The target, a periplasmic pilus exported chaperone from Pseudomonadota: MSYKLSCPMLVSTALMAQLTTASLTAHASVTPDRTRLVFNESDKSISVTLRNNNEKLPYLAQSWLEDEKGNKITSPLAVLPPVQRIDAMMNGQVKIQALPDIHTLPSDRESLFYYNVREIPPKSGKANTLQIALQTRIKLFWRPKALEKIDMRNRGSLRSHSRAAARTIPSITRRRTTSSSAMPAHRRKG

The starting design, a 64-residue minibinder: MKITEKELKNAKEVHIELRDGKLIVYFDGREYVFELENAGKIFAALQSASQEDRVRILLAVLNQ

Predicted complex (target, then binder):
Amino acid sequence: MSYKLSCPMLVSTALMAQLTTASLTAHASVTPDRTRLVFNESDKSISVTLRNNNEKLPYLAQSWLEDEKGNKITSPLAVLPPVQRIDAMMNGQVKIQALPDIHTLPSDRESLFYYNVREIPPKSGKANTLQIALQTRIKLFWRPKALEKIDMRNRGSLRSHSRAAARTIPSITRRRTTSSSAMPAHRRKG
Amino acid sequence: MKITEKELKNAKEVHIELRDGKLIVYFDGREYVFELENAGKIFAALQSASQEDRVRILLAVLNQ
């Protein structure tokens, strides 16, 4: 369901006032170190650095992968750990590794996946205090070896031509109701 | 939609995602998609906001 939100002048002013106030506060989110990921077939794994930008509080970071249609997957790529604690202003590491099923992917084009991380704020000491979490979703391309070798050869003499190798289906549908049943109880157990 | 701060604070689960220039709010097991002109700026503000300021920003978005 979508709300049609025209920005009436009064609402826009209120949002701008909130934005100004927010810019004076401490950073609070867990963020990955990149905006896209590439997994070359020659890689056994890749890593992502997560940063907890909150100055005072530890956060949990929940990670998972999706296929190009937005379905949660556990193969042919796996992410570890699925949940981790990151102390205030510290980094955490996430490893993405290939599973045997990876060999079922096309060898003549990249395959599109998504990496997701959702922060889980610590519980407040106050009863009935809402904690709002942010989720970051970035593209993850699996690149077969044939395309990797072409890219390496082109670095010294010709610039990359990988436009033809990047075939993506338009991104994904919205979801209407109940959050994915694959994820609901996957809070970090602390 | 109209929601009070008290009603929002009673929610079991709230999280927010920026996807394709839209804010997606997951609230009480439901997904709401907001096509706002300033979605990216709003999400950046949420990233740097305290939890109390996030509540205020989200109330403004939800009550539009």

The site centered on a target strand running from Q131 to R137, flanked by L130, R118, E119 and S29. The binder laid its first strand alongside, pairing backbones with target A133 and Q135, while its helices covered the greasy side chains of target L130, I132 and L134. Every structure and outcome here was computed, not measured. Mutations always refer to the binder, and the starting design was the first running best.

The first variant combined L8Q and R30E. In the first helix, L8 had rested against target L130, while R30, in the third strand, had no lasting contact. Judged against the running best, its predicted hold was looser. Neither new residue engaged the target, and the binder shifted, gaining backbone bonds to target Q131. Polar glutamine may have suited the spot beside L130 less well than leucine.

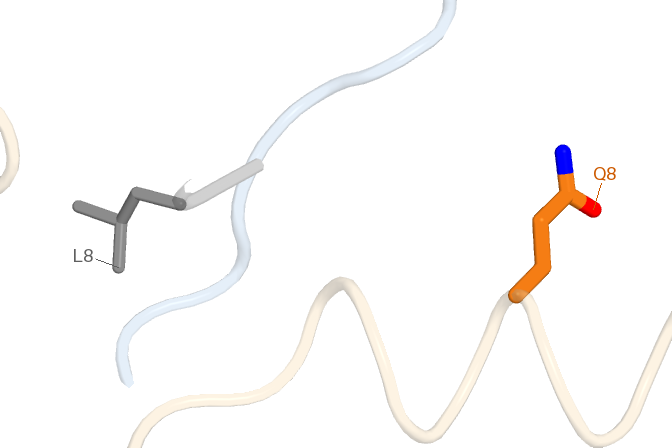
L8Q, with the old binder overlaid on the new pose and no target residue near enough to draw; close-ups show old side chains in gray, new ones in orange and target residues in blue. Here and below, any dashes link polar atoms that lie close in one sampled model; a bond that most other predictions lack is treated as absent in the text.

Next came V14F and D53A. Strand residue V14 had touched target L130 and I132 and bonded to the backbone of A133, while D53, in the third helix, grazed target A22 and T25. The modelled complex was weaker. A53 made no contact, and in a shifted pose F14 kept only I132, suggesting that the ring was too bulky for close strand pairing.

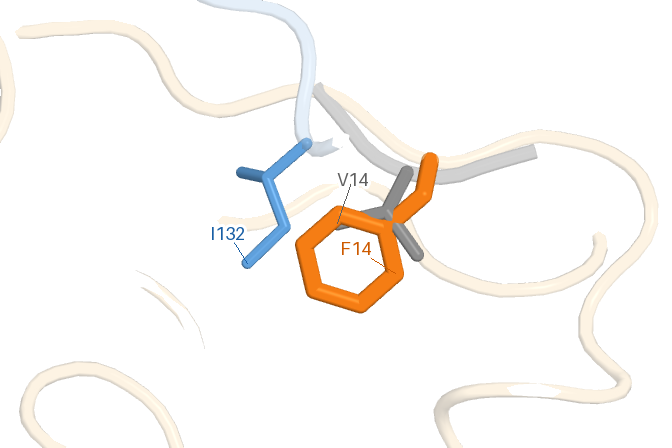
V14F beside target I132, with the old binder overlaid on the new pose.

E31D, R54A and L58M arrived together. In the third helix, R54 had formed a salt bridge with target E119, bonded to the backbone of I132 and leaned on I132 and L134. L58 also touched I132, and E31 brushed target M1. Predicted affinity fell sharply. M58 kept its contact and D31 had none, but A54 hardly reached I132. Losing arginine's charge and long stem was the likeliest cause.

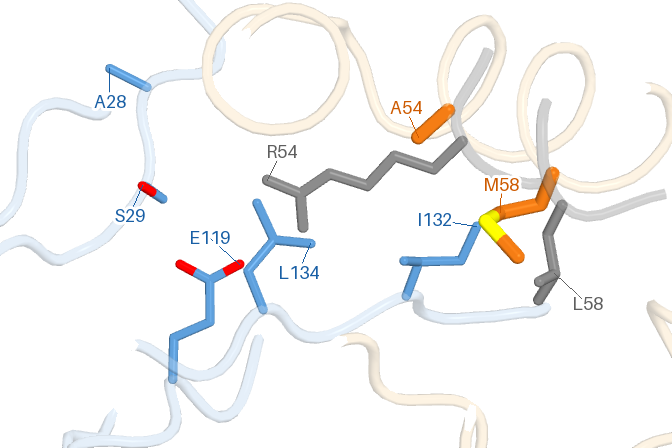
R54A and L58M with target S29, E119, I132 and L134.

Another variant carried I16L, I42V and R54M. Strand residue I16 had touched target I132 and L134, I42 in the second helix had skimmed target L15 and L19, and R54 held the salt bridge. In comparison to the running best, it showed a loss of predicted affinity. L16 kept its backbone pairing but left I132, and V42 met target L19. M54 preserved arginine's greasy contacts without its polar bonds, which may explain a smaller loss than in the alanine variant.

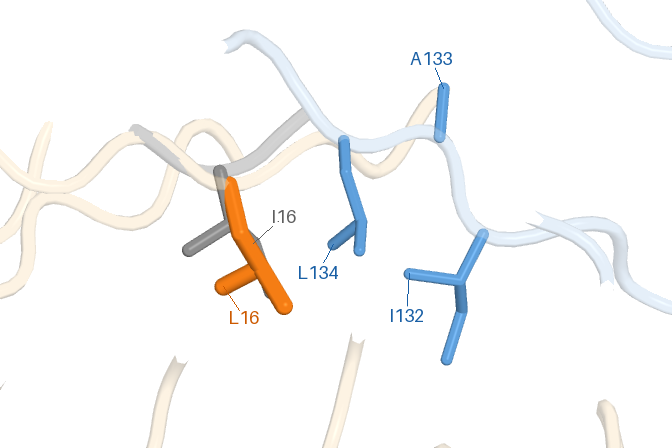
I16L with target I132, A133 and L134.

Y32F and A60P altered a third-strand contact with target Y3 and a third-helix contact with target L15. Versus the running best, this was predicted to be an equally good binder. Both contacts vanished, so this early stretch of the target apparently contributed little there. The starting design stayed in place.

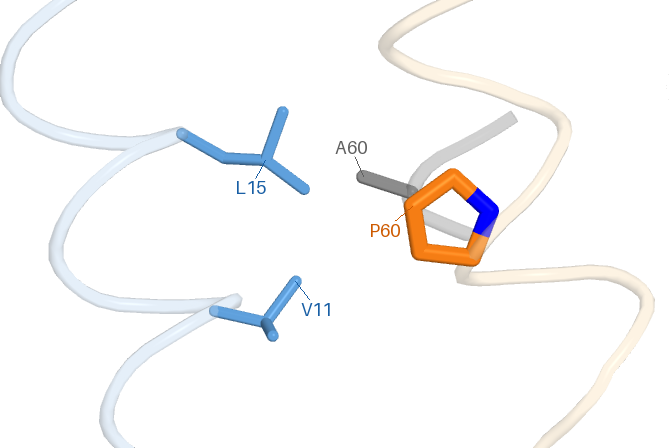
A60P near target V11 and L15.

Q47F, V55W and Q64N followed. From the second helix, Q47 had hydrogen-bonded to target S29 and touched L134. V55 had grazed target L130 and I132, and terminal Q64 lay against target L5 and V11. The computed hold was looser. F47 reached target T31 but lost the S29 bonds, and N64 kept only V11. W55 settled against L130 and I132 while binder L8 lost L130, so the added bulk may have displaced useful contacts.

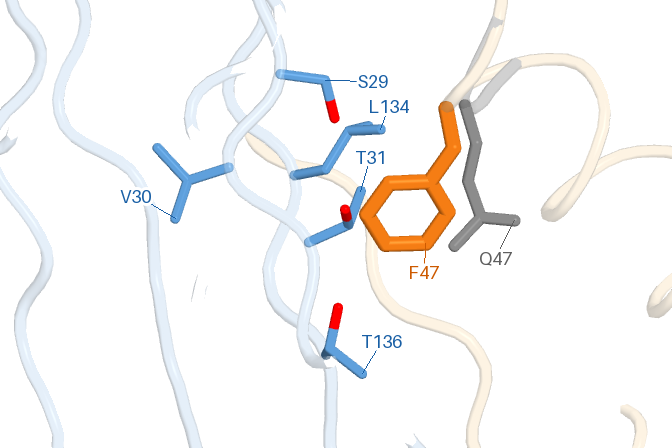
Q47F with target S29, T31 and L134.

E17K and Q64R put positive charges on the pairing strand, where E17 had touched target Q135 and R137, and at the tail, beside target L5 and V11. The predicted complex was essentially no different, and neither mutation was kept. K17 retained only Q135 and R64 came free, suggesting that the lost contacts were dispensable.

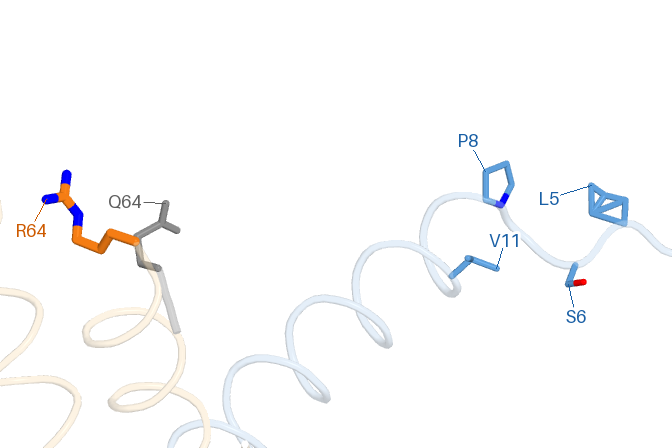
Q64R near target L5 and V11.

Q51Y and R54Y replaced two third-helix residues that had both hydrogen-bonded to the backbone of target I132, with R54 also bridging to E119. Predicted affinity dropped steeply. No reliable arrangement of the complex emerged, so the new contacts were unknown. Two rigid rings probably could not stand in for flexible polar side chains so close to the target strand.

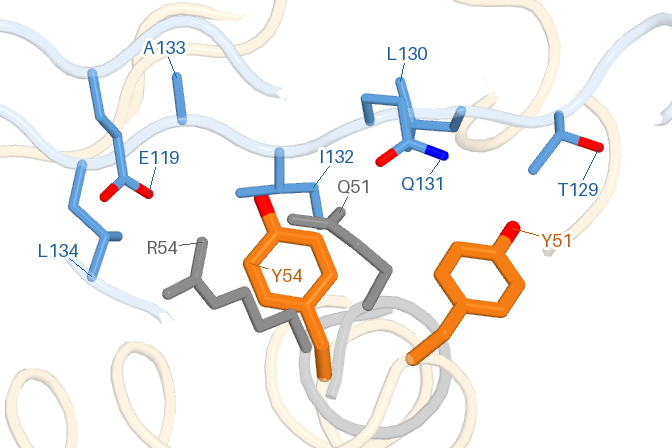
Q51Y and R54Y overlaid on the earlier design's pose, near target E119 and T129 to L134.

Then came E13L and E31H. On the pairing strand, E13 had formed a salt bridge with target R118, while E31 only brushed target M1. Compared with the running best, this binder showed a gain in predicted affinity, and both mutations were carried forward. H31 made no steady contact, but L13 nestled against target P121 and Q131. Binder K12 and V14 gained backbone bonds to Q131, and E17 bonded to Q135, although some greasy contacts lapsed. A nonpolar neighbor for the proline, along with longer strand pairing, plausibly outweighed the salt bridge.

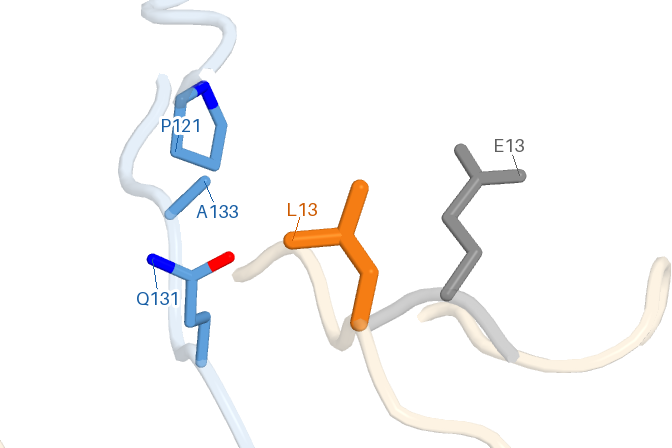
E13L with target P121, Q131 and A133, the old binder overlaid on the new pose.

K9Y and F43W enlarged a first-helix residue that now just grazed target L130 and a second-helix residue resting on target L134. The variant was predicted to bind about as well as the running best and was set aside. In a shifted pose, Y9 spread over target N128, T129 and L130, and W43 stayed on L134. The contacts did not explain why the wider coverage brought no gain.

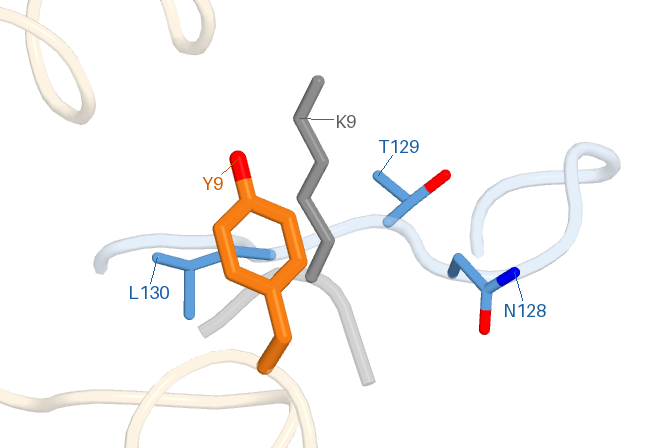
K9Y with target N128, T129 and L130.

K9L was paired with R19Q. K9 had grazed target L130, while strand residue R19 formed a salt bridge with target E66 and lay against R137 despite their like charges. The modelled hold was looser. L9 added nothing at L130, and Q19 lost E66 and scarcely met R137. A new salt bridge from binder E17 to R137 apparently could not compensate.

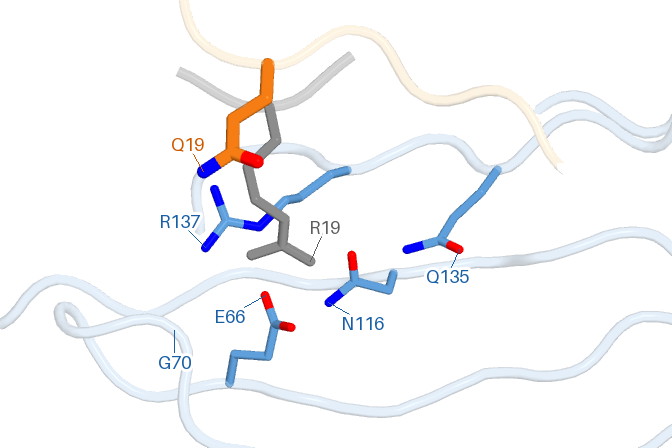
R19Q near target E66, Q135 and R137.

M1L, E17V and L46Q came next. Binder M1 had been free of the target, E17 had bonded to target Q135, and L46, in the second helix, had covered target L134. The predicted complex was much weaker. The binder adopted a different pose, with L1 still free, V17 merely touching Q135, and Q46 bonding to target S29 and E119. Putting a polar group into the greasy patch around L134 was the likely problem.

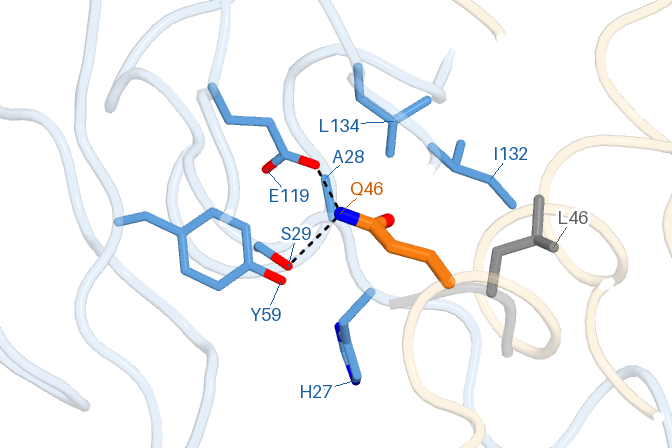
L46Q with target S29, E119 and L134, the old binder overlaid on the new pose.

R19A and A60G trimmed the arginine beside target E66 and R137 and an alanine that skimmed target L15 and Q18. Predicted affinity fell. Neither replacement reached the target, and the binder shifted and shed other contacts. As with glutamine, position 19 seemed to miss arginine's reach, though glycine may also have loosened the third helix.

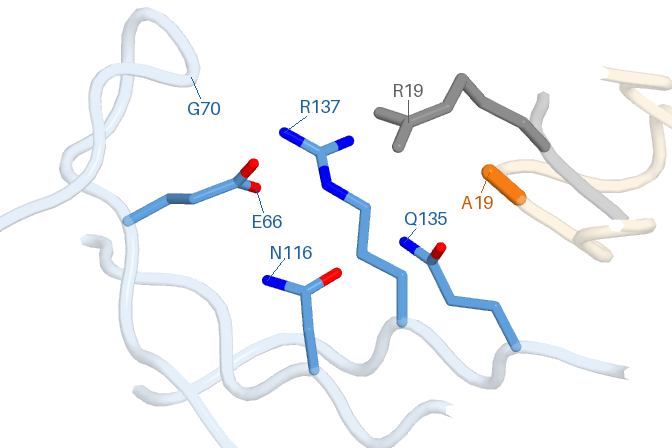
R19A near target E66, Q135 and R137.

K12G, H15F and I16V reworked the pairing strand and the loop before it. K12 had bonded to the backbone of target Q131, H15 lay over target R118 and A133, and I16 touched target I132 while pairing with A133 and Q135. The binder showed a gain in computed affinity and became the running best. The backbone bonds survived, F15 occupied the histidine's place, and V16 let go of I132. Binder L8 regained target L130, while R19 lost its salt bridge. Phenylalanine may have covered the stem of R118 better, but no mutation was tested alone.

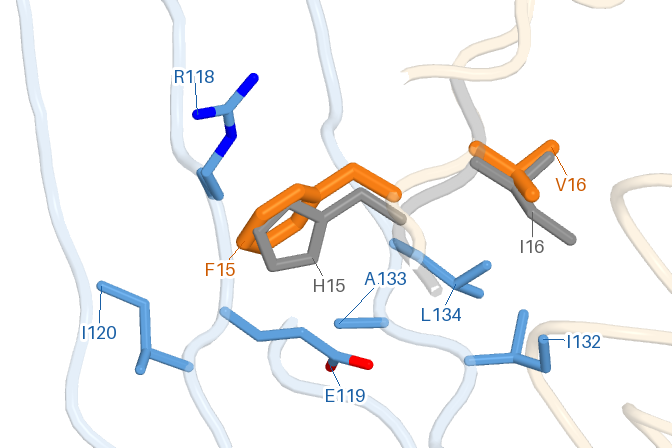
H15F and I16V with target R118, I120, A133 and L134.

I57K and L58A changed third-helix neighbors that had touched target L19 and I132, respectively. This was predicted to be an equally good binder, and it was not adopted. K57 left the target, yet A58 still reached I132 as the pose shifted and binder F15 gained target I120. That adjustment may have offset the smaller side chain.

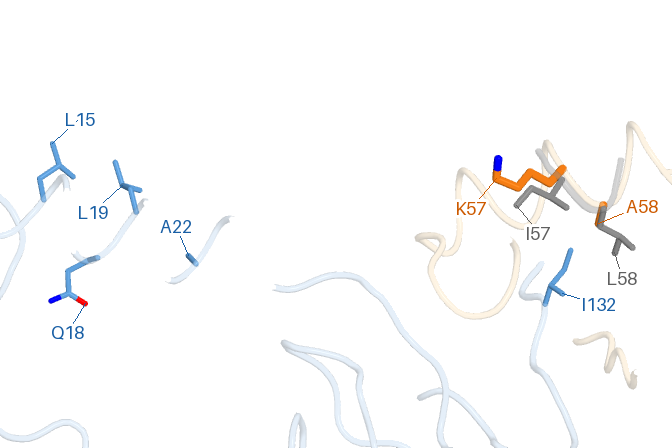
I57K and L58A with target L15, L19 and I132.

L18R and K41L altered a strand residue that grazed target Q135 and a second-helix residue with no lasting contact. The predicted hold was neither firmer nor looser, leaving the running best unchanged. Neither new side chain engaged the target, consistent with both lying outside the working interface.

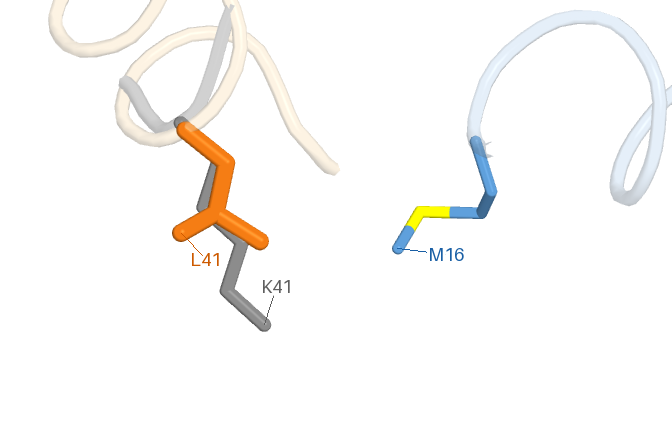
K41L near target M16.

L13F and A60R replaced the leucine against target P121 and Q131 and the alanine skimming target L15 and Q18. The modelled complex was weaker. F13 kept the same partners and R60 had none, so the contacts offered no clear explanation. The ring may simply have fitted less neatly than leucine.

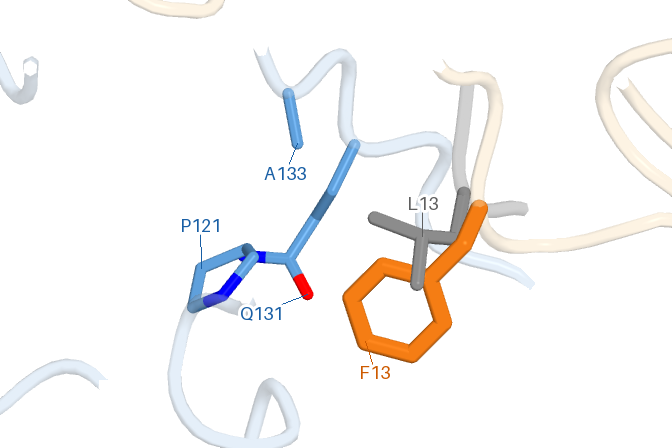
L13F with target P121, Q131 and A133.

K9Y returned alongside I57R. K9 had been resting on target L130, and I57 on target L19. Predicted affinity rose, and both mutations were kept. The pose shifted, Y9 covered target N128 and L130, R57 left the target, and binder R19 recovered its salt bridge to E66. The ring plausibly helped, but its earlier variant had been neutral, so the gain may have depended on the accompanying mutations.

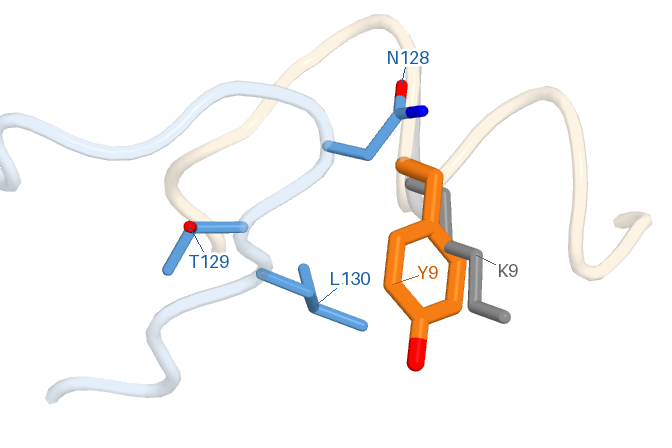
K9Y with target N128, T129 and L130.

That variant was the best overall, predicted to bind far better than the start and with a confidently modelled interface. It carried K9Y, K12G, E13L, H15F, I16V, E31H and I57R.

Its sequence: MKITEKELYNAGLVFVELRDGKLIVYFDGRHYVFELENAGKIFAALQSASQEDRVRRLLAVLNQ

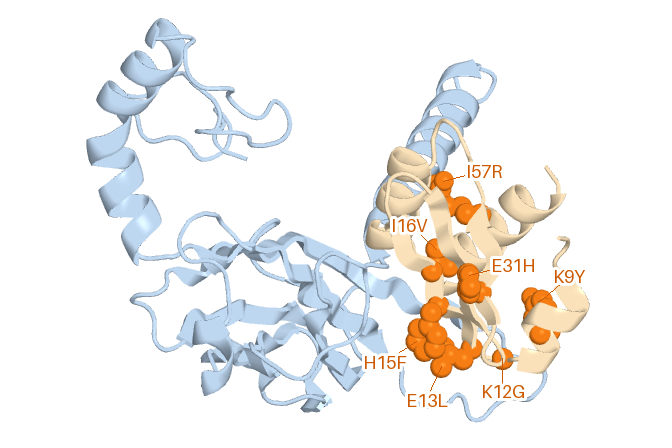
The final complex, with the target pale blue, the binder pale orange and side chains that differ from the start as orange spheres.

For this target, the predictions favor a binder strand that pairs with target Q131, A133 and Q135 through positions 12, 14 and 16. They favor compact valines at 14 and 16, leucine at 13 against target P121, phenylalanine at 15 over target R118 and I120, and arginine at 19 within reach of target E66.

From the helices, they favor nonpolar cover for target L130, I132 and L134, supplied by binder L8, Y9, F43, L46, V55 and L58. Binder Q47 and Q51 add hydrogen bonds, and R54 appears especially valuable, combining greasy contact with bonds to target S29, E119 and I132. Contacts with the target's first twenty residues seem largely expendable.

Since mutations always came in groups, the cautions are inferences: avoid replacing R54 or R19, making positions 8 or 46 polar, or crowding positions 13, 14, 47, 51 and 55 with aromatic rings.